# Mutating a minibinder against an Actinomadura head-tail adaptor protein

The binder covers a surface of the Actinomadura head-tail adaptor protein that takes in the N-terminal helix, a group of strands and a proline-rich loop. It offers aromatic rings, prolines and exposed backbone, with polar and charged side chains among them. Every structure here is a model, so read each effect on binding as a prediction, not a measurement.

Target sequence: MGNPVGAVMGLLAATLGPDSLTVIQPGPTDAHGDPAGPDARALVAGCQVQPAGSTENNDSGDTVTTRMRVYAPAYAPVTATSRIEWNTLPWDVEGEPQVWPGPTGAPHHMEFVIVRTTG

Starting binder, 80 residues: SFKRLPESDLKLVEAVMKNKKVADHFKKIMKKYDAELVKVVPIVGSLLFIFEDKDGNEVRVLVDKDLNMKKQIKPSEKSQ

Predicted starting complex, target first:
């Protein structure tokens, strides 16, 4: 592996990305559905957040839905019921977070979509 | 085949494809699945290459810092 190794090493010099998220797990509820404890919050650094399609009609102005795809460390504590704070805004997790394997078969990273609706 | 990529992604593709093993594997994927490379994502010391076949299905290849490659198939999304 000659010069191409140097080029690839340059590509890998950066961590996954500069983005940090606050992951919010809903607090417990009692048998009646009432809150029974506070939400849990965890900071997850080393993430990359990218646009994932943000399309709705603009003509009526009723709602705008923005989606971002998040690439996170494989063991990030994110579930489908988590809420996310990123870029000083609240986001919901859309669908199930998925853990993807690396070349060894071990967990490599997690991917999930966050969505925010305004209107 | 790479016409839809931003310039920065093209540079990443060009860098890894200088390695014959990677280039041969990418060509094999593009031919086998009739697919084009549509996205490159730097992830945790690796590069994720996302190909899209004629039906819009993804074929994903993760390339690590040592140029080891892993085709990624989600178990729940694998069509069988």
């Amino acid at each position: 592996m000659g010069n191409p190794v140097g080029a690839v090493m340059g590509l890998l010099a950066a961590t996954l990305g500069p983005d940090s998220l606050t992951v919010i797990q809903p607090g417990p509820t009692d048998a009646h559905g009432d809150p029974a404890g506070p939400d849990a919050r965890a900071l997850v650094a080393g993430c990359q957040v990218q646009p994932a399609g943000s399309t709705e009609n603009n003509d009526s102005g009723d709602t705008v839905t923005t989606r971002m795809r998040v690439y996170a460390p494989a063991y990030a504590p994110v579930t489908a019921t988590s809420r996310i704070e990123w870029n000083t805004l609240p986001w919901d997790v859309e669908g199930e977070p998925q853990v993807w394997p690396g070349p060894t078969g071990a967990p490599h990273h997690m991917e999930f979509v966050i969505v925010r609706t305004t209107g | 085949s790479f016409k839809r990529l931003p310039e920065s992604d093209l540079k990443l593709v060009e860098a890894v494809m200088k390695n014959k093993k990677v280039a041969d594997h990418f060509k094999k994927i593009m031919k086998k699945y009739d697919a084009e490379l549509v996205k490159v994502v730097p992830i945790v010391g690796s590069l994720l290459f996302i190909f899209e076949d004629k039906d819009g299905n993804e074929v994903r290849v993760l390339v690590d810092k040592d140029l080891n490659m892993k085709k990624q198939i989600k178990p729940s999304e694998k069509s069988q």

At the start, the binder's strands make most of the contacts. Its V41 and I43 rest on target Y71, its L62 lies against target H108, and its R60 forms a salt bridge with target E111. Its fourth strand runs past target W100 to P103. Each mutant is made from, and compared with, the best design so far.

## A15S

Binder A15, in the first helix, only grazes target P4. With serine there, the predicted stability of the complex is about unchanged, and the mutation is not kept. S15 brushes target P4 and V8, probably too lightly for the added hydroxyl to matter.

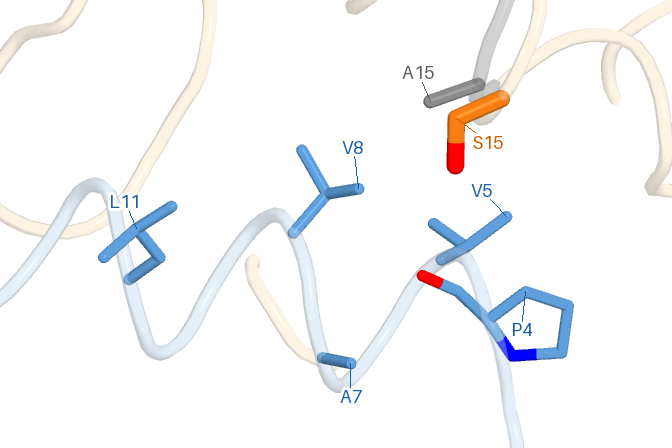
A15S beside target P4, V5, A7, V8 and L11, with the old side chain in gray, the new one in orange and target residues in blue, as in all the close-ups. Only one of the repeated predictions is pictured each time, with dashes for its possible hydrogen bonds; the text counts only contacts that most of the models share.

## G45Y

Binder G45, in the loop between the first two strands, makes slight contact with target L12. Tyrosine is predicted to stabilize the complex, and this mutant becomes the best design so far.

Y45 packs against target L16, while binder I43 trades target H109 for A72. Binder R60 leaves target W100, and binder K74 comes near the like charge of target R69. The gain probably comes from the ring covering a hydrophobic patch that glycine cannot reach.

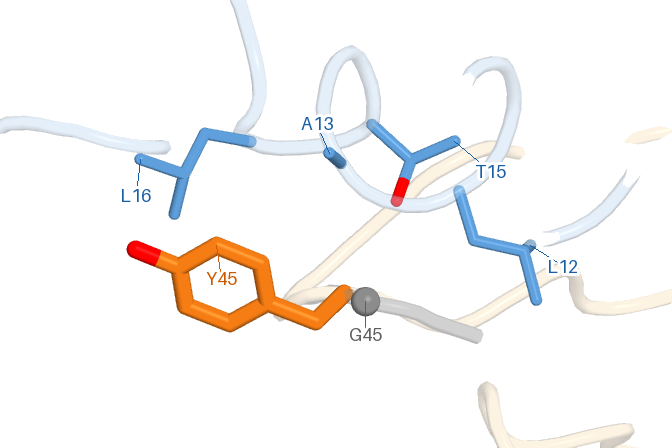
G45Y with target L12, A13, T15 and L16.

## I73V

In the binder's fourth strand, I73 just reaches target W100. Shortening it to valine is predicted to destabilize the complex, so isoleucine stays. V73 grazes target W100 and P101, and binder R60 and P75 both pack on W100. These contacts do not explain the loss.

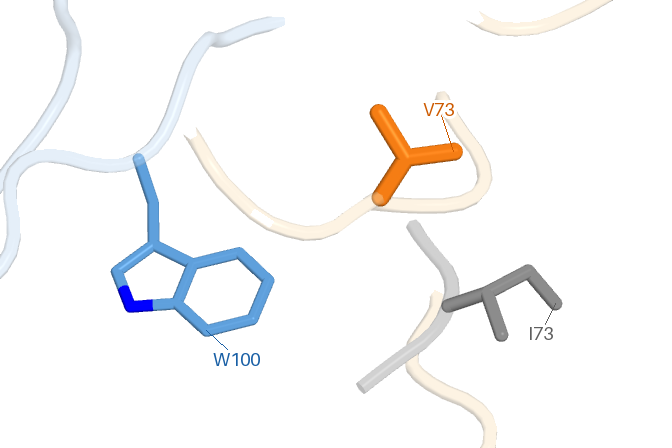
I73V near target W100, with the old binder laid onto the new pose.

## V44L

Binder V44 sits in the loop next to Y45 and rests on target H108. The models predict that leucine destabilizes the complex, and it is dropped.

L44 touches more of the target, reaching P73, H108 and H109, and binder R60 and K70 gain packing too. However, binder V41 loses target Q48 and binder I43 loses target A72. The longer side chain may pry its neighbors off the surface.

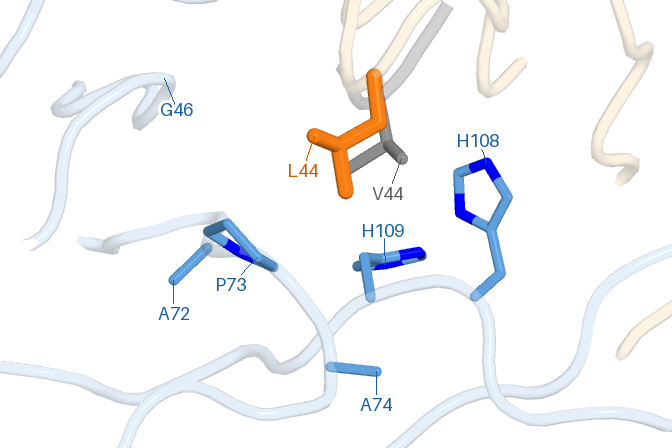
V44L among target G46, A72, P73, A74, H108 and H109.

## K70I

Binder K70, in the fourth strand, lies across target G102 and P103. Isoleucine has little predicted effect on the complex and is not adopted.

I70 makes no lasting target contact. Binder D64 and N68 also leave target P103, and binder Q72 leaves target W100. In exchange, binder M69 packs on P103, K71 hydrogen-bonds to its backbone and R60 meets W100, so the rearrangement may simply break even.

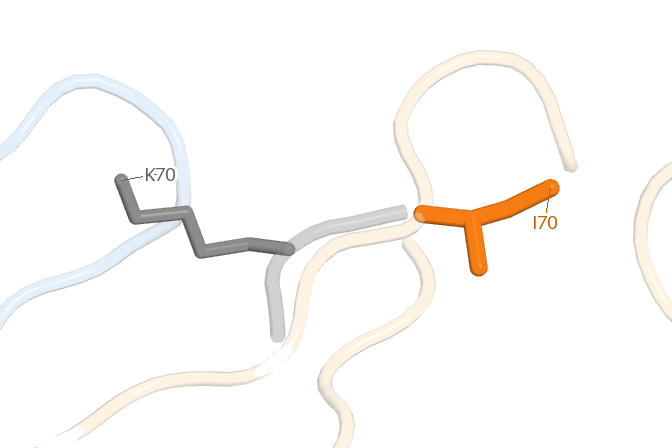
K70I, with the old binder laid onto the new pose and no target residue close enough to draw.

## L67I

L67, also in the binder's fourth strand, has no consistent contact with the target. Isoleucine is predicted to destabilize the complex severely and is discarded. The mutant cannot be placed reliably on the target, so its contacts offer no explanation. Branching closer to the backbone might disturb the binder's own packing.

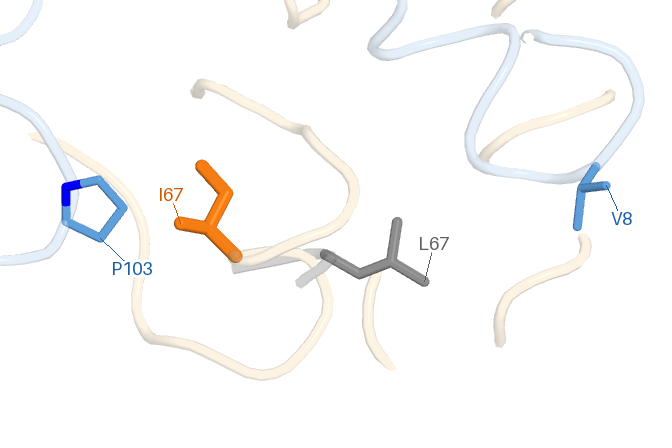
L67I with target V8 and P103.

## K39S and R60P

Binder K39, in the first strand, lightly touches target Q50 and Y71, while R60, in the third, pairs with target E111. Together, serine and proline are predicted to destabilize the complex greatly, and neither is kept.

No dependable binding pose emerges. Proline cannot form the salt bridge and lacks the backbone NH used in strand pairing, which makes it a plausible cause. The two mutations are not tested separately, though.

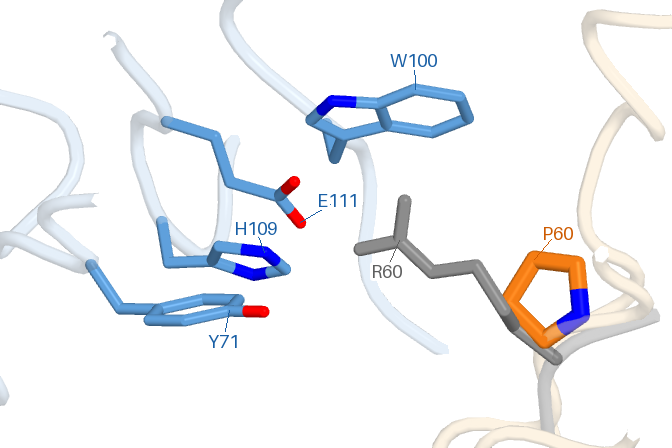
R60P with target Y71, W100, H109 and E111, the mutant laid onto the earlier design's pose.

## L62Y

Binder L62, in the third strand, packs against target H108. A large predicted destabilization follows when it becomes tyrosine, so leucine remains. The modeled binding mode turns uncertain, perhaps because the rigid ring is too big for the space beside the histidine.

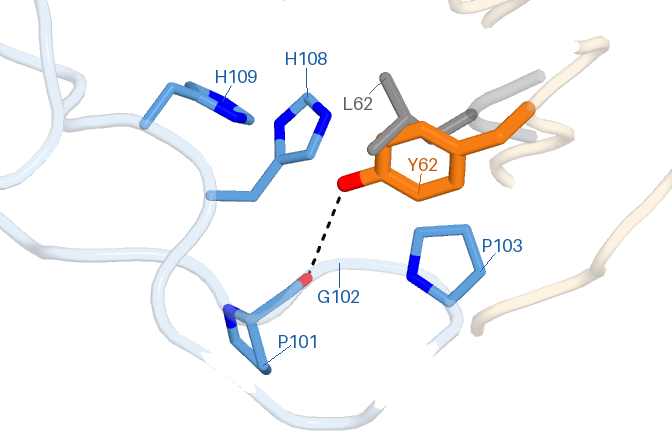
L62Y facing target P101, G102, P103, H108 and H109.

## L12W

The binder's L12, in its first helix, holds no steady contact with the target. Tryptophan is predicted to destabilize the complex and is set aside. W12 does reach target L11 and T15, so the contacts alone do not account for the result. Its bulk may carry a cost within the binder.

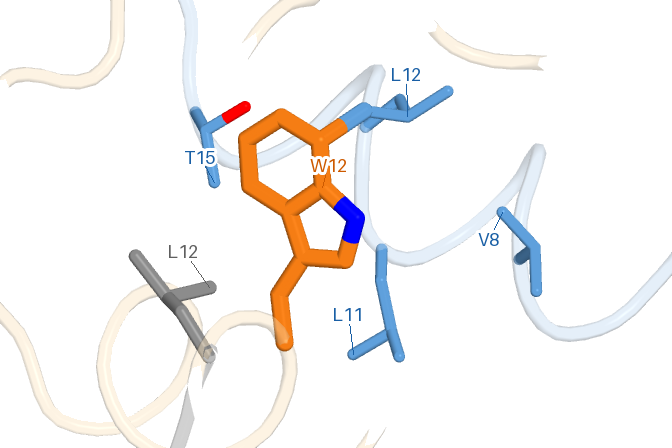
Binder L12W beside target V8, L11, L12 and T15.

## V41T

Binder V41, in the first strand, packs on target Q48 and Y71. Threonine, similar in shape but polar, is predicted to destabilize the complex, and valine is retained.

T41 hydrogen-bonds to target Q50 but gives up both packing contacts, while binder I43 loses target A72 and gains H108. A hydrogen bond that water could equally supply is probably poor compensation for nonpolar contact with the tyrosine.

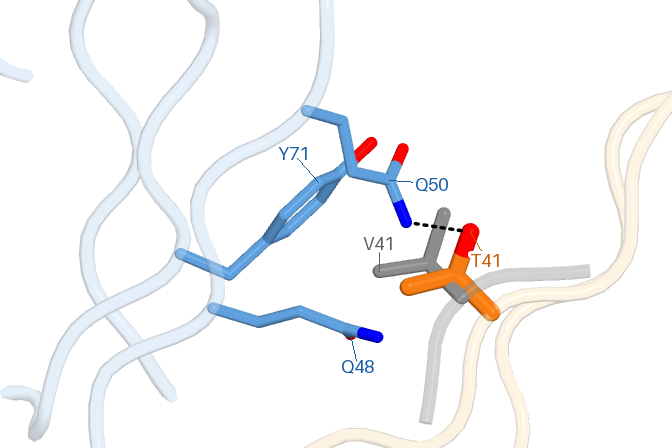
V41T with target Q48, Q50 and Y71.

## K70Q

Binder K70, still lying on target G102 and P103, now becomes glutamine. This is predicted to destabilize the complex, so lysine stays.

Q70 keeps both contacts and adds a hydrogen bond to the G102 backbone. Binder Y45 also gains target A13, and binder L67 gains target V8. Nothing here explains the loss, and charge alone is an unlikely reason, since uncharged isoleucine is tolerated.

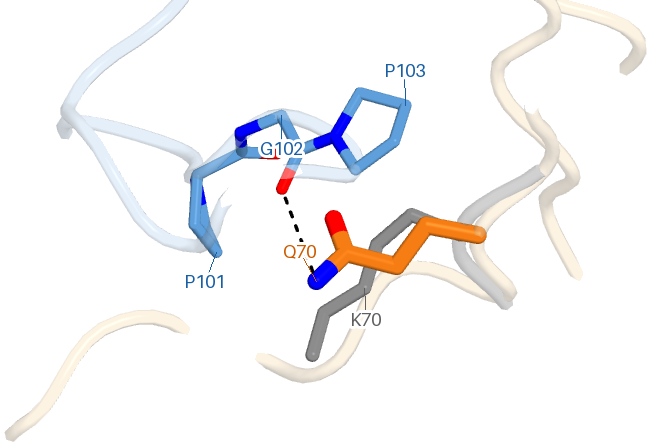
K70Q against target P101, G102 and P103.

## A23E and Q72N

Binder A23, in the second helix, makes no regular target contact. Q72, in the fourth strand, packs on target W100 and hydrogen-bonds to the backbone of target P101. Changing them to glutamate and asparagine is predicted to stabilize the complex, and both join Y45 in the best design so far.

E23 remains off the interface, and N72 keeps W100 but loses the hydrogen bond. Binder V44 gains a backbone hydrogen bond to target H108, and binder K70 now packs on target P101. The shorter amide may let the binder settle closer, but neither mutation can be credited alone.

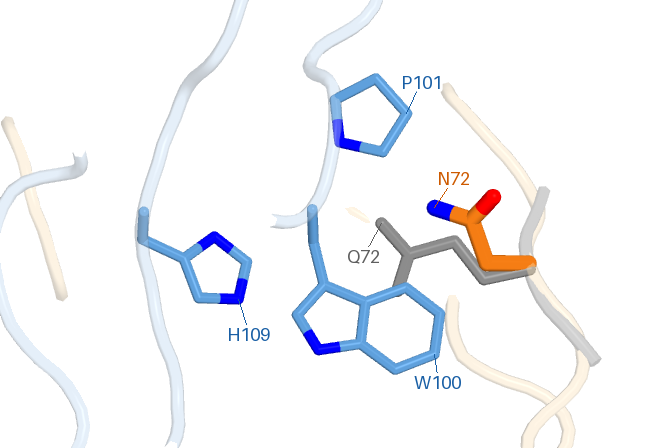
Q72N with target W100, P101 and H109.

## V44S

Binder V44 now packs on target P73 and H108, with its backbone hydrogen-bonded to H108. Serine is predicted to stabilize the complex and is carried forward into a new best design so far.

S44 only skims those two residues, and the binder shifts on the target. Binder K3 forms a backbone-to-backbone hydrogen bond with target G17, binder P6 packs on target P18, and binder V13 meets target L12. Binder Y45 lets go of target L16. Together with V44L, this suggests that less bulk here lets the binder seat better elsewhere.

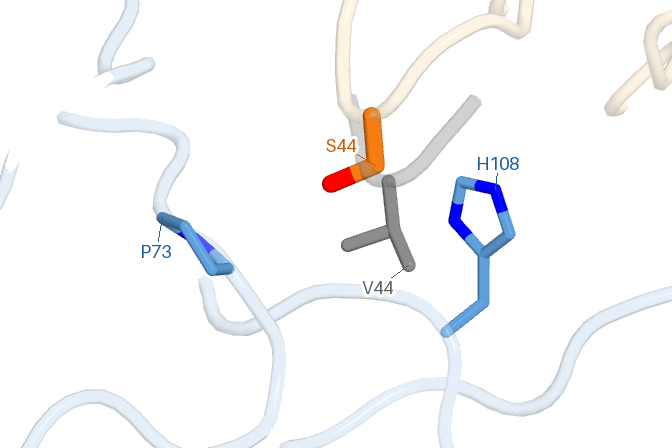
V44S near target P73 and H108, with the old binder laid onto the new pose.

## K65N

Binder K65, in the loop after the third strand, has no persistent target contact. The prediction for asparagine is that it destabilizes the complex, and it is rejected.

N65 grazes target M9 and the pose moves again. Binder Y45 regains target L16 and forms a backbone hydrogen bond with target T15, while binder S46 packs on target H108. But the contacts that binder K3, P6 and V13 acquired with V44S all disappear, suggesting that they are worth more than their replacements.

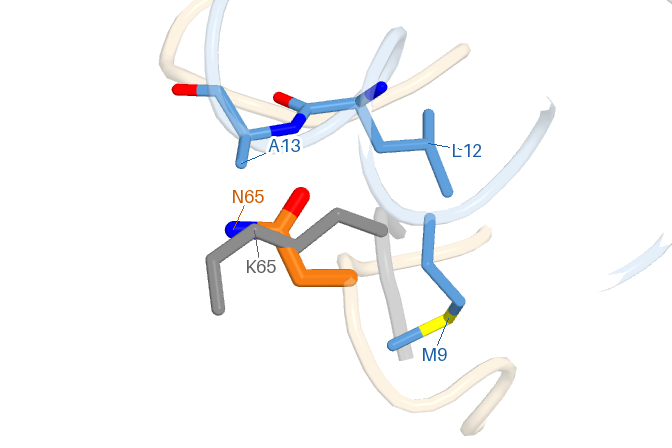
K65N near target M9, L12 and A13, with the old binder laid onto the new pose.

## N68K

Binder N68, in the fourth strand, rests on target P103. Lysine is predicted neither to stabilize nor to destabilize the complex appreciably, and is not kept. K68 still packs on the proline, presumably through its aliphatic stem. Binder K3 loses its hydrogen bond to target G17 at no evident cost.

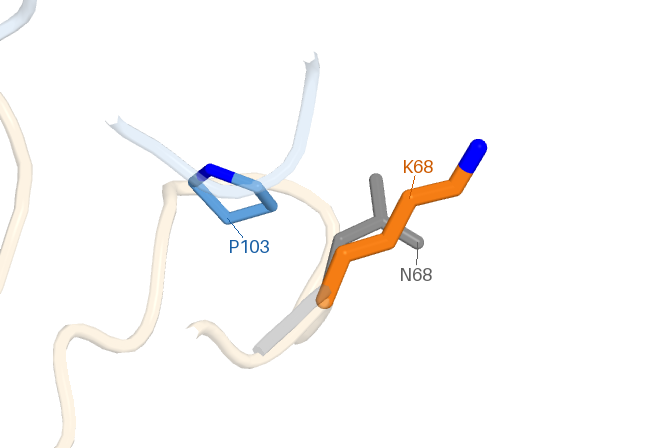
N68K against target P103.

## L62P

Here binder L62, the contact for target H108, becomes proline. The mutation is predicted to destabilize the complex sharply and is discarded. No trustworthy pose is found, probably because proline disrupts the backbone hydrogen bonding of the third strand.

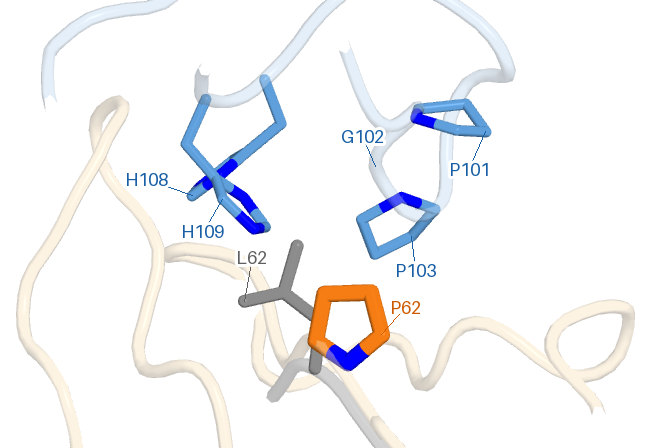
L62P with target P101, G102, P103, H108 and H109, the mutant laid onto the earlier design's pose.

## L62V

Valine is next to replace binder L62 against target H108. Predicted stability stays about level, and leucine is retained.

V62 packs on target H108 and P103. Binder S44 and S46 also close in on H108, with S44 hydrogen-bonding to its backbone. Considering tyrosine and proline as well, this site seems to need a modest aliphatic residue that suits a strand.

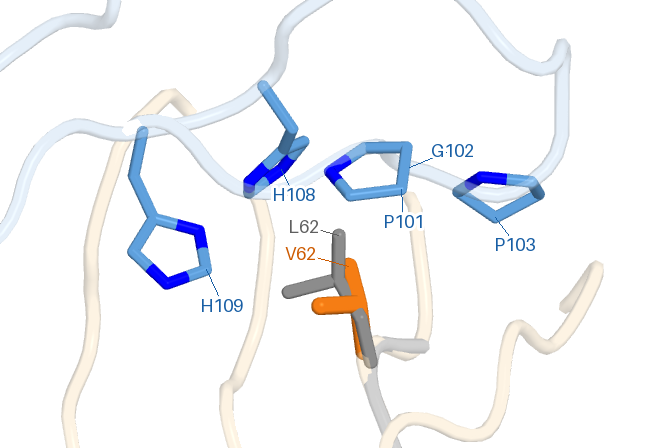
L62V with target P101, G102, P103, H108 and H109.

## N68D

Binder N68, on target P103, becomes its acidic counterpart. Aspartate is predicted to destabilize the complex, so asparagine stays.

D68 still packs on P103, and binder S46 gains target H108. Binder L48 loses target H109. Binder K39 and K74 move away from target R69, while binder R60 approaches it and packs on target W100. These mixed changes give no clear cause. Since lysine is tolerated, negative charge near the binder's own D64 and D66 may be the difficulty.

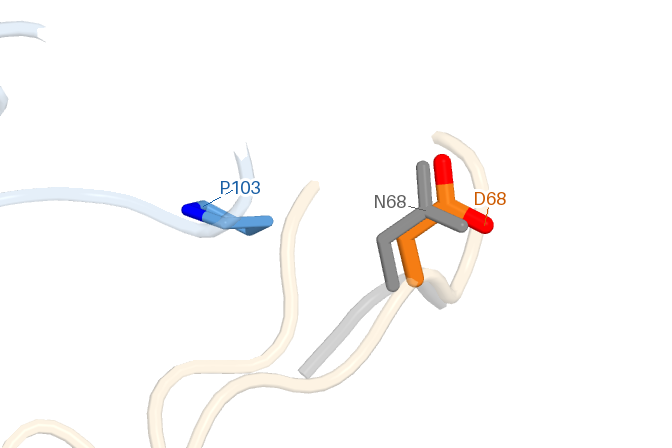
N68D against target P103.

## The resulting design

The best design overall carries A23E, V44S, G45Y and Q72N. Its interface is modeled with confidence, and it is predicted to form a far more stable complex than the starting binder.

Final sequence: SFKRLPESDLKLVEAVMKNKKVEDHFKKIMKKYDAELVKVVPISYSLLFIFEDKDGNEVRVLVDKDLNMKKNIKPSEKSQ

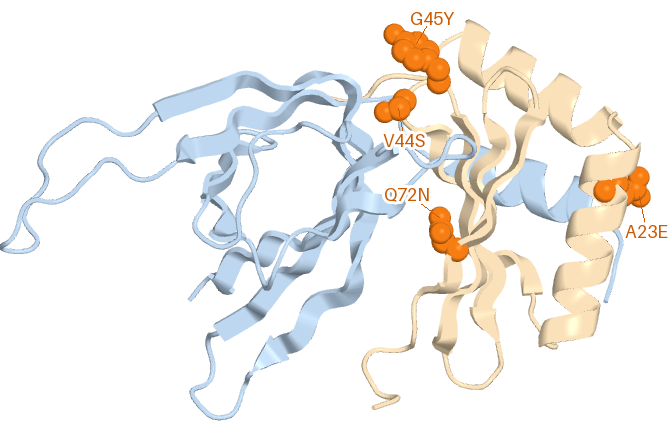
The whole final complex, with the target in pale blue, the binder in pale orange and the side chains that differ from the start as orange spheres.

## What this target wants from a binder

The predictions favor nonpolar cover for the target's N-terminal helix. Binder V13, M17, F26, L37, V40, P42 and F49 spread over target P4, V5, V8, L11, L12 and T15, while binder K3 and P6 reach the following loop at G17 and P18. These contacts come from the final model and are not tested by direct mutation.

Around target Y71, hydrophobic residues at binder 41, 43 and 48 carry the packing, with valine preferred to threonine at 41. Target H108 is best met by leucine or valine at binder 62, alongside a hydrogen bond from binder S46. The neighboring loop favors a small residue at 44 and tyrosine over glycine at 45, although that ring's contact with target L16 does not survive into the final pose.

The modeled polar contacts call for long basic side chains. Binder R60 and K74 pair with target E111, and binder K39 hydrogen-bonds to target Q50 and Y71, though both lysines sit near the like charge of target R69. Along target W100 to P103, the predictions support asparagine or lysine at binder 68, lysine or isoleucine at 70, and asparagine at 72, tested only together with A23E.

The predictions argue against proline in the binder's third strand, extra bulk at 12, 44 or 62, and aspartate at 68. They also favor leaving binder K65, L67 and I73 alone, despite their scant contact with the target. An added contact or hydrogen bond does not by itself improve predicted binding, so each mutation is best judged by how the whole binder sits.